Nanobody mutations against a Bacillota anti-sigma factor antagonist

Target, the anti-sigma factor antagonist from Bacillota bacterium: MEQQFKVLDDVLLVSLTGELDLHTSKPMKDSIDNYLKENPKIKNILMDLEYVDFIDSTGLVVIIGRYRAIQERGGKLIFVKASPRVKRLLEISGVERIASFVDSTNEALLKLGRDSSGR

Starting nanobody, numbered sequentially: QVQLVESGGGLVQTGGSLRLSCAASGRTFSIFRMGWFRQAPGKEREFVSSIIWIVPLTFYANSVKGRFTISRDNAKNTVYLQMNSLKAEDTAVYYCAASEEDSADFSSPGVYDYWGQGTQVTVSS

A model of the two together, with the target as the first chain:
């Protein structure tokens, strides 16, 4: 499992590859928590799921917990490029109630009001 | 702090049903998950079921899967455990538990911060 993190103003971009399970969820949780602690300006999390094959129940718990952390800051959780299988997993688990699904990073930034086009 | 009050325990015959309730009060906004554990005489307290507070994601021990259903009522700050097809081995004191921490380990008693007093469930033949 590869995990990459990038701070863009008040957005934390999380890029994940592989499976999000018990072994991979803890490093992701710890990294996100550290970024939030070190960067009080971060309010939003953008999760790029393009290369994510599967998310198990422990992965879902970690995602929901990170949503709670940014909700305390008034922010949003957005999933980018989730496969139909992963999107269905997230929808069945009820995560769509707390997060948006989009097809591109640019669309996600528009939802956060970053790359406004005057629309 | 959070206070938890269980109700709904009792005596029931094998194959019967019971519904347990657990009402949460106090600083309930801090709760991440709630769940049920049980302890039979001479045994360790064991995980039964849990539910995430803000998203109704549920978890079950293998021994109860398909027979027990956990649910919640946000308006009442209450979780329920519907127990069907009860067996003698389900006899135990059932405890409601709540956690503020979002640990991925939902089955260990040690990750839960708050506990109710317990309610007895007895399944007789």
């Amino acid at each position: 499992m590869e995990q990459q993190f990038k701070v863009l103003d008040d957005v934390l971009l999380v890029s994940l590859t592989g499976e999000l399970d018990l072994h991979t969820s803890k490093p992701m949780k710890d990294s996100i928590d550290n970024y939030l602690k070190e960067n009080p300006k971060i309010k939003n999390i953008l999760m790029d799921l393009e290369y994510v094959d599967f998310i198990d129940s422990t992965g879902l718990v970690v995602i929901i917990g990170r949503y709670r952390a940014i909700q305390e800051r008034g922010g949003k959780l957005i999933f980018v490029k989730a496969s139909p299988r992963v999107k269905r997993l997230l929808e069945i688990s009820g995560v769509e109630r707390i997060a948006s699904f989009v097809d591109s990073t640019n669309e996600a930034l528009l939802k956060l009001g970053r790359d406004s086009s005057g629309r | 702090q959070v206070q938890l009050v269980e109700s709904g325990g009792g005596l029931v015959q094998t194959g019967g049903s019971l519904r347990l309730s657990c009402a949460a009060s106090g600083r309930t906004f801090s709760i991440f998950r709630m769940g049920w554990f049980r302890q039979a005489p001479g045994k360790e307290r064991e995980f039964v079921s849990s539910i995430i507070w803000i998203v109704p994601l549920t978890f079950y021990a293998n021994s109860v899967k398909g027979r027990f259903t956990i649910s919640r009522d946000n308006a009442k700050n209450t979780v329920y455990l519907q127990m069907n097809s009860l067996k003698a081995e389900d006899t135990a004191v059932y405890y409601c538990a709540a956690s503020e921490e979002d640990s991925a380990d939902f089955s260990s008693p040690g990750v839960y911060d708050y506990w109710g007093q317990g309610t007895q469930v007895t399944v007789s033949s």

All structures and binding effects here are computed, and none has been tested by experiment.

Is the E101G variant likely to gain or lose affinity for the target?

Prediction: Likely neither, so the starting design remains the lead. E101, in the binder's CDR3, only grazes target R68, and glycine does the same. The acidic side chain appears to contribute little.

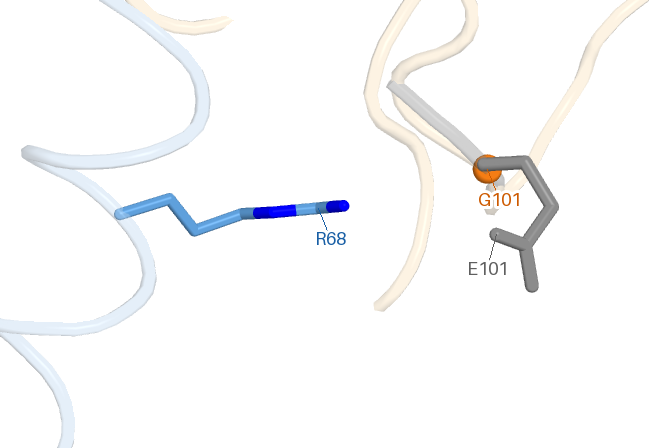
E101G near target R68, with the old side chain in gray, the new one in orange and the target in blue. In every panel, a dashed line is a polar contact in that particular model; the text follows the consensus of the predictions, so the two can differ.

Does S30L/V55P/D102S increase binding, decrease it or leave it unchanged?

Prediction: Greatly decreased, with no reliable binding pose. In the current lead, the backbone of CDR1 residue S30 hydrogen-bonds to target R68, CDR2 residue V55 rests on target I64, G94 and I98, and CDR3 residue D102 lies against target G65 and forms a salt bridge with R66. Serine removes that charge pairing and proline may distort CDR2, but the mutations cannot be judged separately.

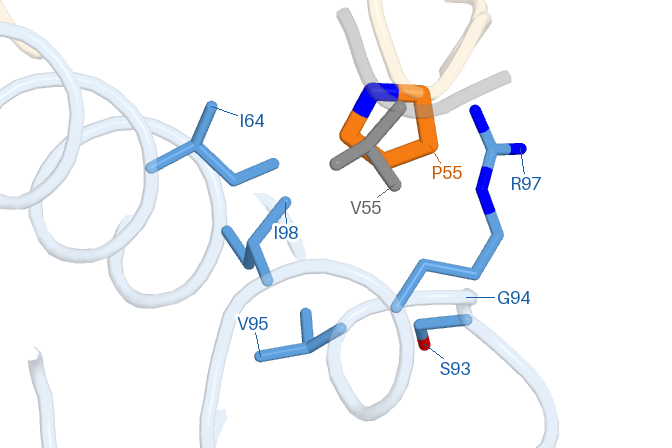
V55P with target I64, G94, I98 and nearby residues.

Is R33M/I52N/A104I an improvement over the current lead?

Prediction: Yes, and it becomes the lead. In CDR1, R33 skims target V61, whereas methionine makes no lasting contact. In CDR2, I52 only brushes target V61 and I64, whereas asparagine settles against I64. In CDR3, isoleucine keeps alanine's contact with target T58 and offers more nonpolar surface. Binder I54 also gains target R68, and binder F106 gains V61. A closer fit along this largely hydrophobic helix may explain the gain, though no single mutation can take the credit.

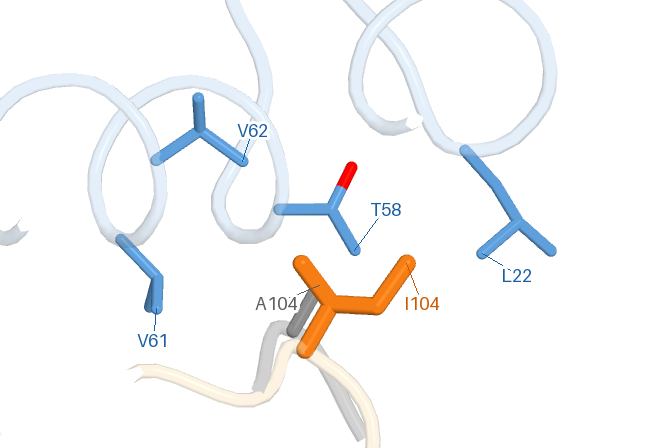
A104I with target L22, T58, V61 and V62.

Is F32Y/P56A expected to enhance or reduce affinity?

Prediction: Expected to reduce it sharply. F32, in CDR1, lies across target V61, I64, G65 and R68. Tyrosine keeps these contacts and adds a hydrogen bond to the V61 backbone, while alanine gives up the faint contact of binder P56 with target R97. The contacts do not explain so large a loss. Burying a hydroxyl may be costly, or CDR2 may need the rigidity of proline.

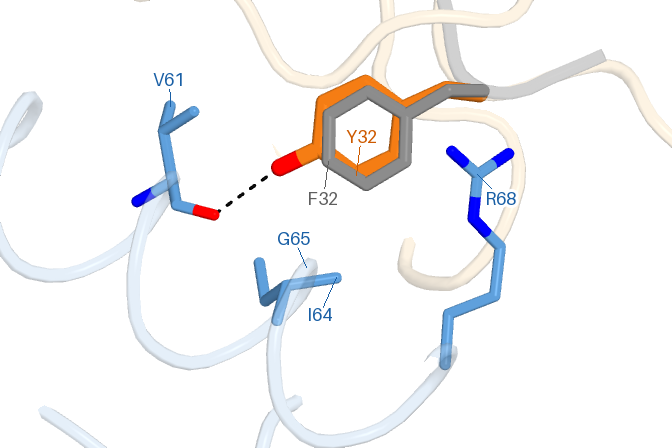
F32Y with target V61, I64, G65 and R68.

Is L57G/F59L likely to gain or lose affinity?

Prediction: Likely to lose a great deal, and its placement on the target becomes uncertain. In the lead's CDR2, L57 contacts target L60 and S93, and F59 covers target S57 and V61. Removing one side chain and shrinking the other probably leaves this patch poorly covered, and glycine may also loosen the loop.

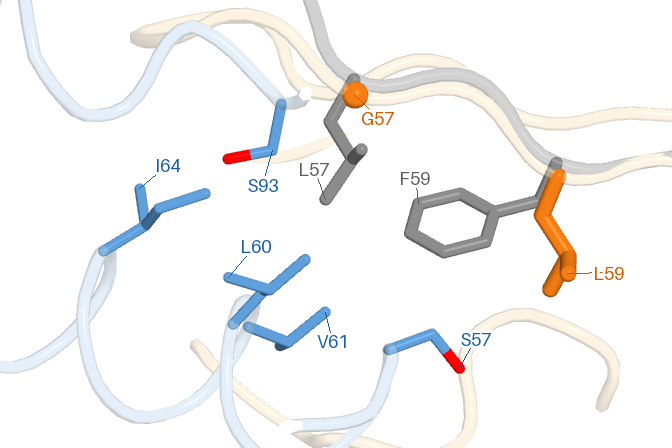
L57G/F59L laid onto the earlier design's pose, with target S57, L60, V61, I64 and S93.

Is binding increased, decreased or unchanged by V55H/F106Y?

Prediction: Strongly decreased, with no dependable pose. In the lead, V55 nestles among target I64, G94 and I98, and CDR3 residue F106 leans on target V61. Both mutations bring larger, more polar groups to nonpolar contacts, so either could be responsible.

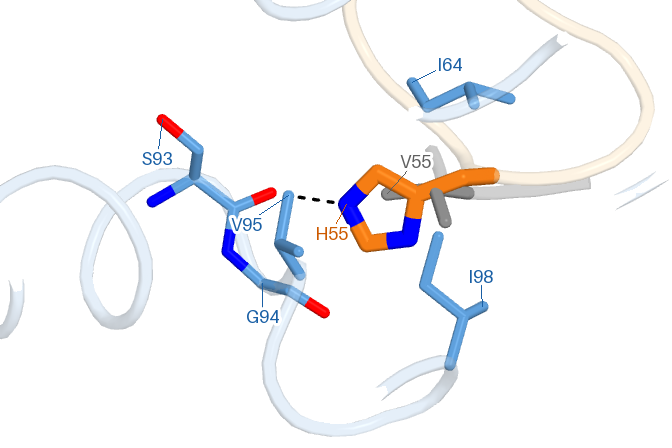
V55H with target I64, G94, I98 and nearby residues.

Does L57V improve on the current lead?

Prediction: Yes, and it is carried forward. Binder L57 touches target L60 and S93. Valine keeps L60 and exchanges S93 for target S57 and V61, while binder F59 picks up target T58. The shorter, branched side chain seems to seat CDR2 more snugly on the helix while still providing the nonpolar surface that glycine lacks. Because this mutation stands alone, the gain belongs to it.

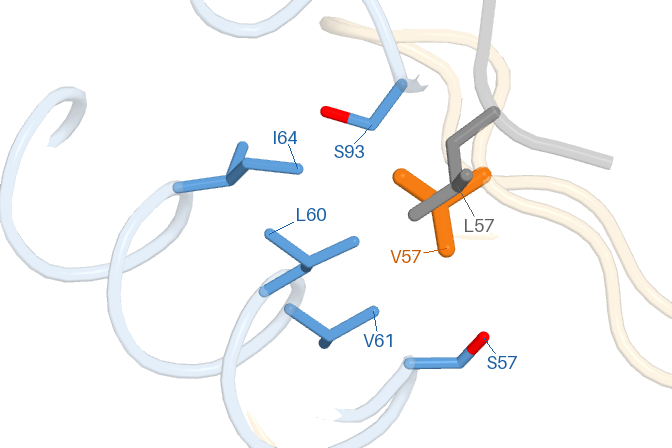
L57V with target S57, L60, V61, I64 and S93.

Should I31V/F59Y be affinity-enhancing or affinity-reducing?

Prediction: Expected to be reducing. Position 31, in CDR1, hardly reaches target R68 with either side chain. At binder position 59, tyrosine keeps phenylalanine's contacts with target S57 and V61 but loses T58. Binder V57 also slips off target S57 and V61 toward S93. The added hydroxyl may disturb the seating of CDR2, although I31V could contribute.

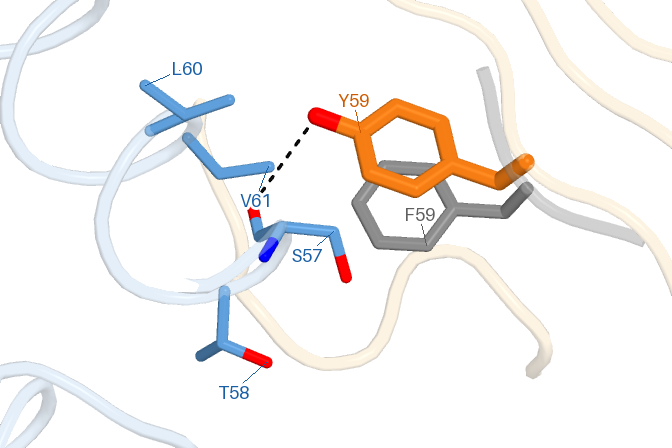
F59Y with target S57, T58, L60 and V61.

Is E100K likely to gain or lose affinity for the target?

Prediction: Likely to lose affinity. This CDR3 position hydrogen-bonds to target R68 through the backbone, and lysine preserves the bond, so direct contacts do not account for the loss. One plausible cause is longer-range electrostatics, since a negative charge becomes positive near a helix bearing R66 and R68.

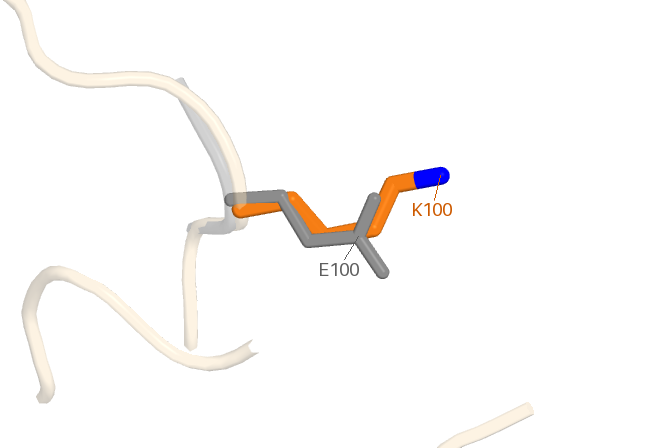
E100K, with no target residue close enough to be drawn.

Does F32N/S103R leave binding increased, decreased or unchanged?

Prediction: Decreased by a wide margin, and no convincing pose emerges. Asparagine is too small and polar to replace the ring of binder F32 over target V61, I64, G65 and R68. S103, in CDR3, has no stable target contact, but arginine there adds positive charge near a basic surface. The lost ring is the more obvious suspect, though the pair does not isolate it.

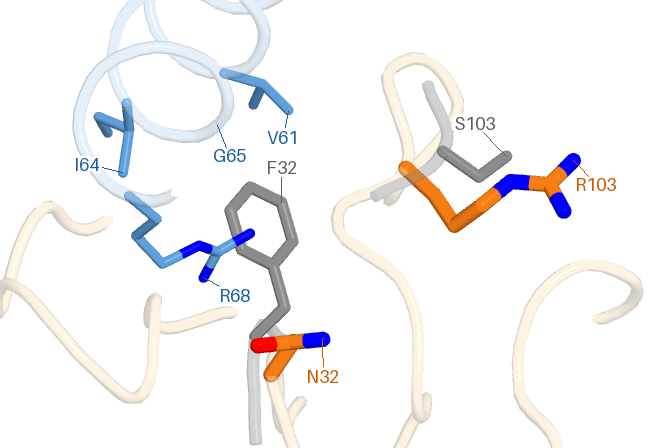
F32N/S103R with target V61, I64, G65 and R68.

Is S103P/I104W a better binder than the current lead?

Prediction: No, it is a large step backward. Proline brushes target V61, where serine has no regular contact. Binder I104 sits against target K26 and T58, while tryptophan keeps K26 and trades T58 for L22. Binder F106 gains target S57, but binder S30 loses its backbone hydrogen bond to target R68, and binder V57 leaves target S57 and L60. These distant changes suggest that the bulky ring, the proline or both shift the whole nanobody.

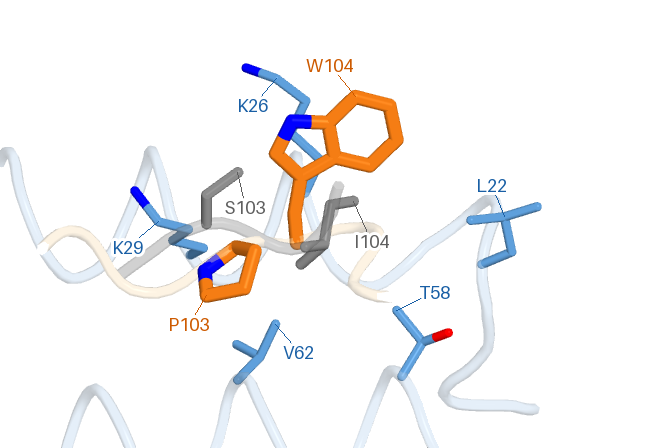
S103P/I104W with target L22, K26, K29, T58 and V62.

Is V55Y/D102E expected to raise or lower affinity?

Prediction: Expected to lower it severely, leaving no trustworthy pose. In the current lead, V55 fits among target I64, G94, V95 and I98, a site that may be too tight for tyrosine. Glutamate keeps the charge of binder D102, but its extra length could upset the contact with target G65 and the salt bridge to R66. Either change may be at fault.

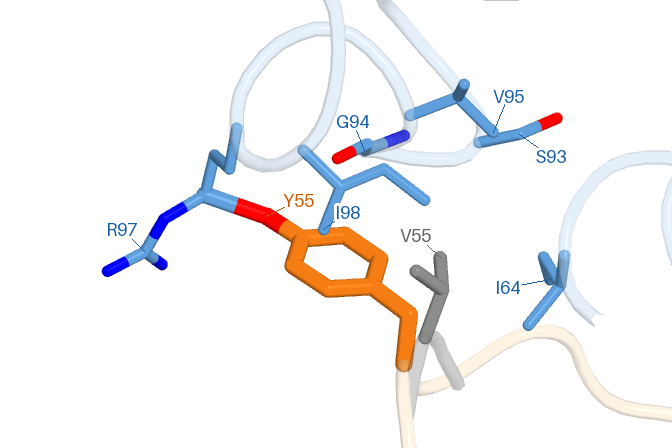
V55Y with target I64, G94, V95, I98 and nearby residues.

Is P56M/I104N likely to strengthen or weaken binding?

Prediction: Likely to weaken it considerably. Binder position 56 stays marginal, grazing target S93 instead of R97. Asparagine at 104 keeps target K26 and hydrogen-bonds to the L22 backbone, but gives up isoleucine's contact with T58. In CDR2, N52 loses target I64 and V55 loses G94. The new bond apparently cannot make up for poorer packing, and removing the proline may again unsettle the loop.

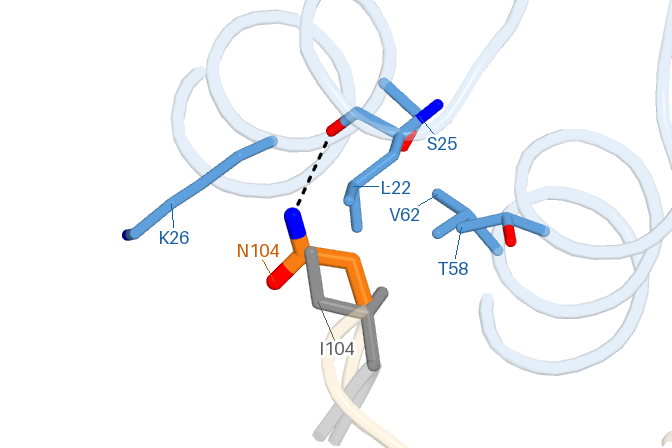
I104N with target L22, S25, K26, T58 and V62.

Does D105P/V111H increase binding, decrease it or make no difference?

Prediction: Increased, making this variant the lead. Neither original CDR3 residue touches the target consistently. Histidine also stays clear, and proline just reaches target L22. The gains appear elsewhere, as binder N52 meets target V61, D102 meets target K29 and I104 meets target L22. Proline may hold CDR3 in a favorable shape, though histidine's share is unknown.

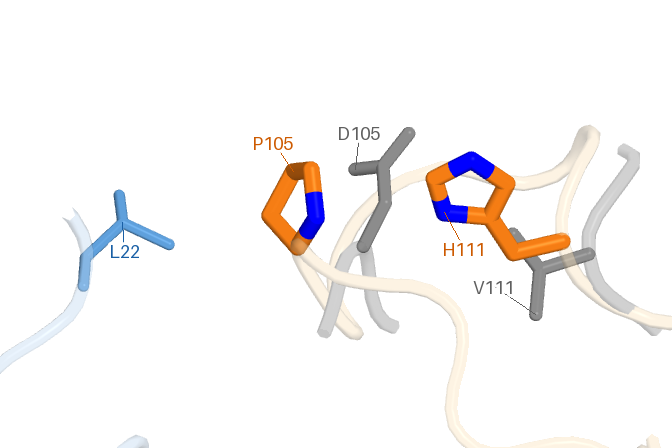
D105P/V111H with target L22.

Is F32E an improvement over the current lead?

Prediction: No, it is far worse. Glutamate forms a salt bridge with target R68 but abandons the ring's packing across V61, I64, G65 and R68. Binder V55 also loses target V95, and binder D102 loses a salt bridge to target K29. This lone mutation suggests that covering the helix matters much more here than pairing charges.

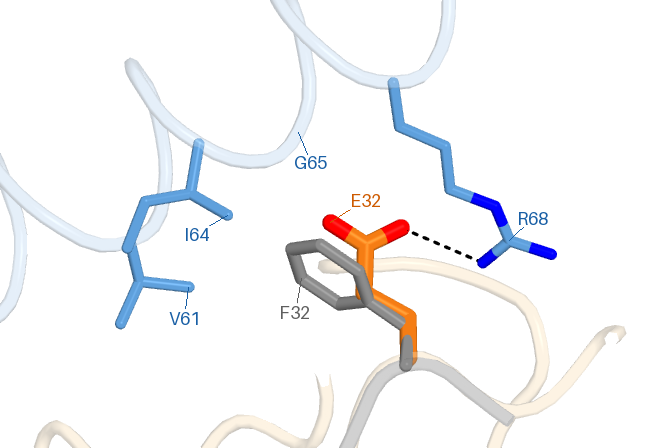
F32E with target V61, I64, G65 and R68.

The best design overall carries R33M/I52N/L57V/A104I/D105P/V111H. It has a confidently modeled interface and is predicted to bind far better than the starting nanobody.

Final sequence: QVQLVESGGGLVQTGGSLRLSCAASGRTFSIFMMGWFRQAPGKEREFVSSINWIVPVTFYANSVKGRFTISRDNAKNTVYLQMNSLKAEDTAVYYCAASEEDSIPFSSPGHYDYWGQGTQVTVSS

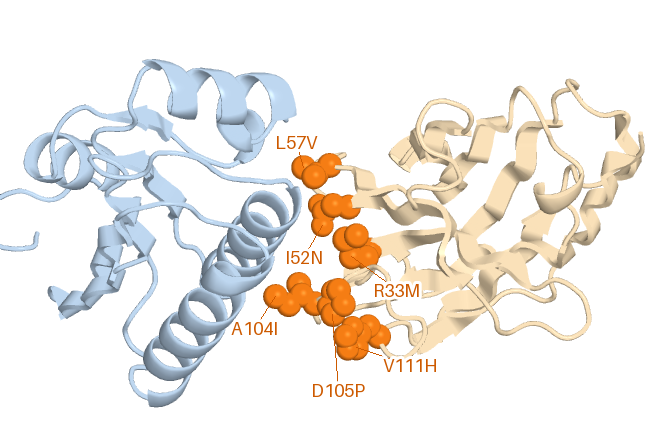
The final complex, with the target in pale blue, the binder in pale orange and the side chains that differ from the start as orange spheres.

The predictions favor close, mostly nonpolar coverage of the target helix running from S57 to R68. Binder position 32 is best served by phenylalanine, lying over target V61, I64, G65 and R68. In CDR2, N52 and I54 share target I64, compact V55 fits beside target G94, V95 and I98, and valine outperforms leucine at 57, against target S57, L60 and V61. Binder F59 and F106 cover target T58 and V61, while the medium-sized aliphatic I104 reaches target L22, K26, T58 and V62.

Around this core, the models favor acidic residues, with binder D102 pairing with target K29 and R66, and glutamate preferred to lysine at 100. The prolines at binder positions 56 and 105 may help by shaping their loops. The changes to avoid are polar or oversized groups at the nonpolar contacts, loss of side-chain coverage at 57 and 59, and added positive charge in CDR3, although much of this evidence comes from combined mutations. Here, a new hydrogen bond or salt bridge is not predicted to compensate for lost packing.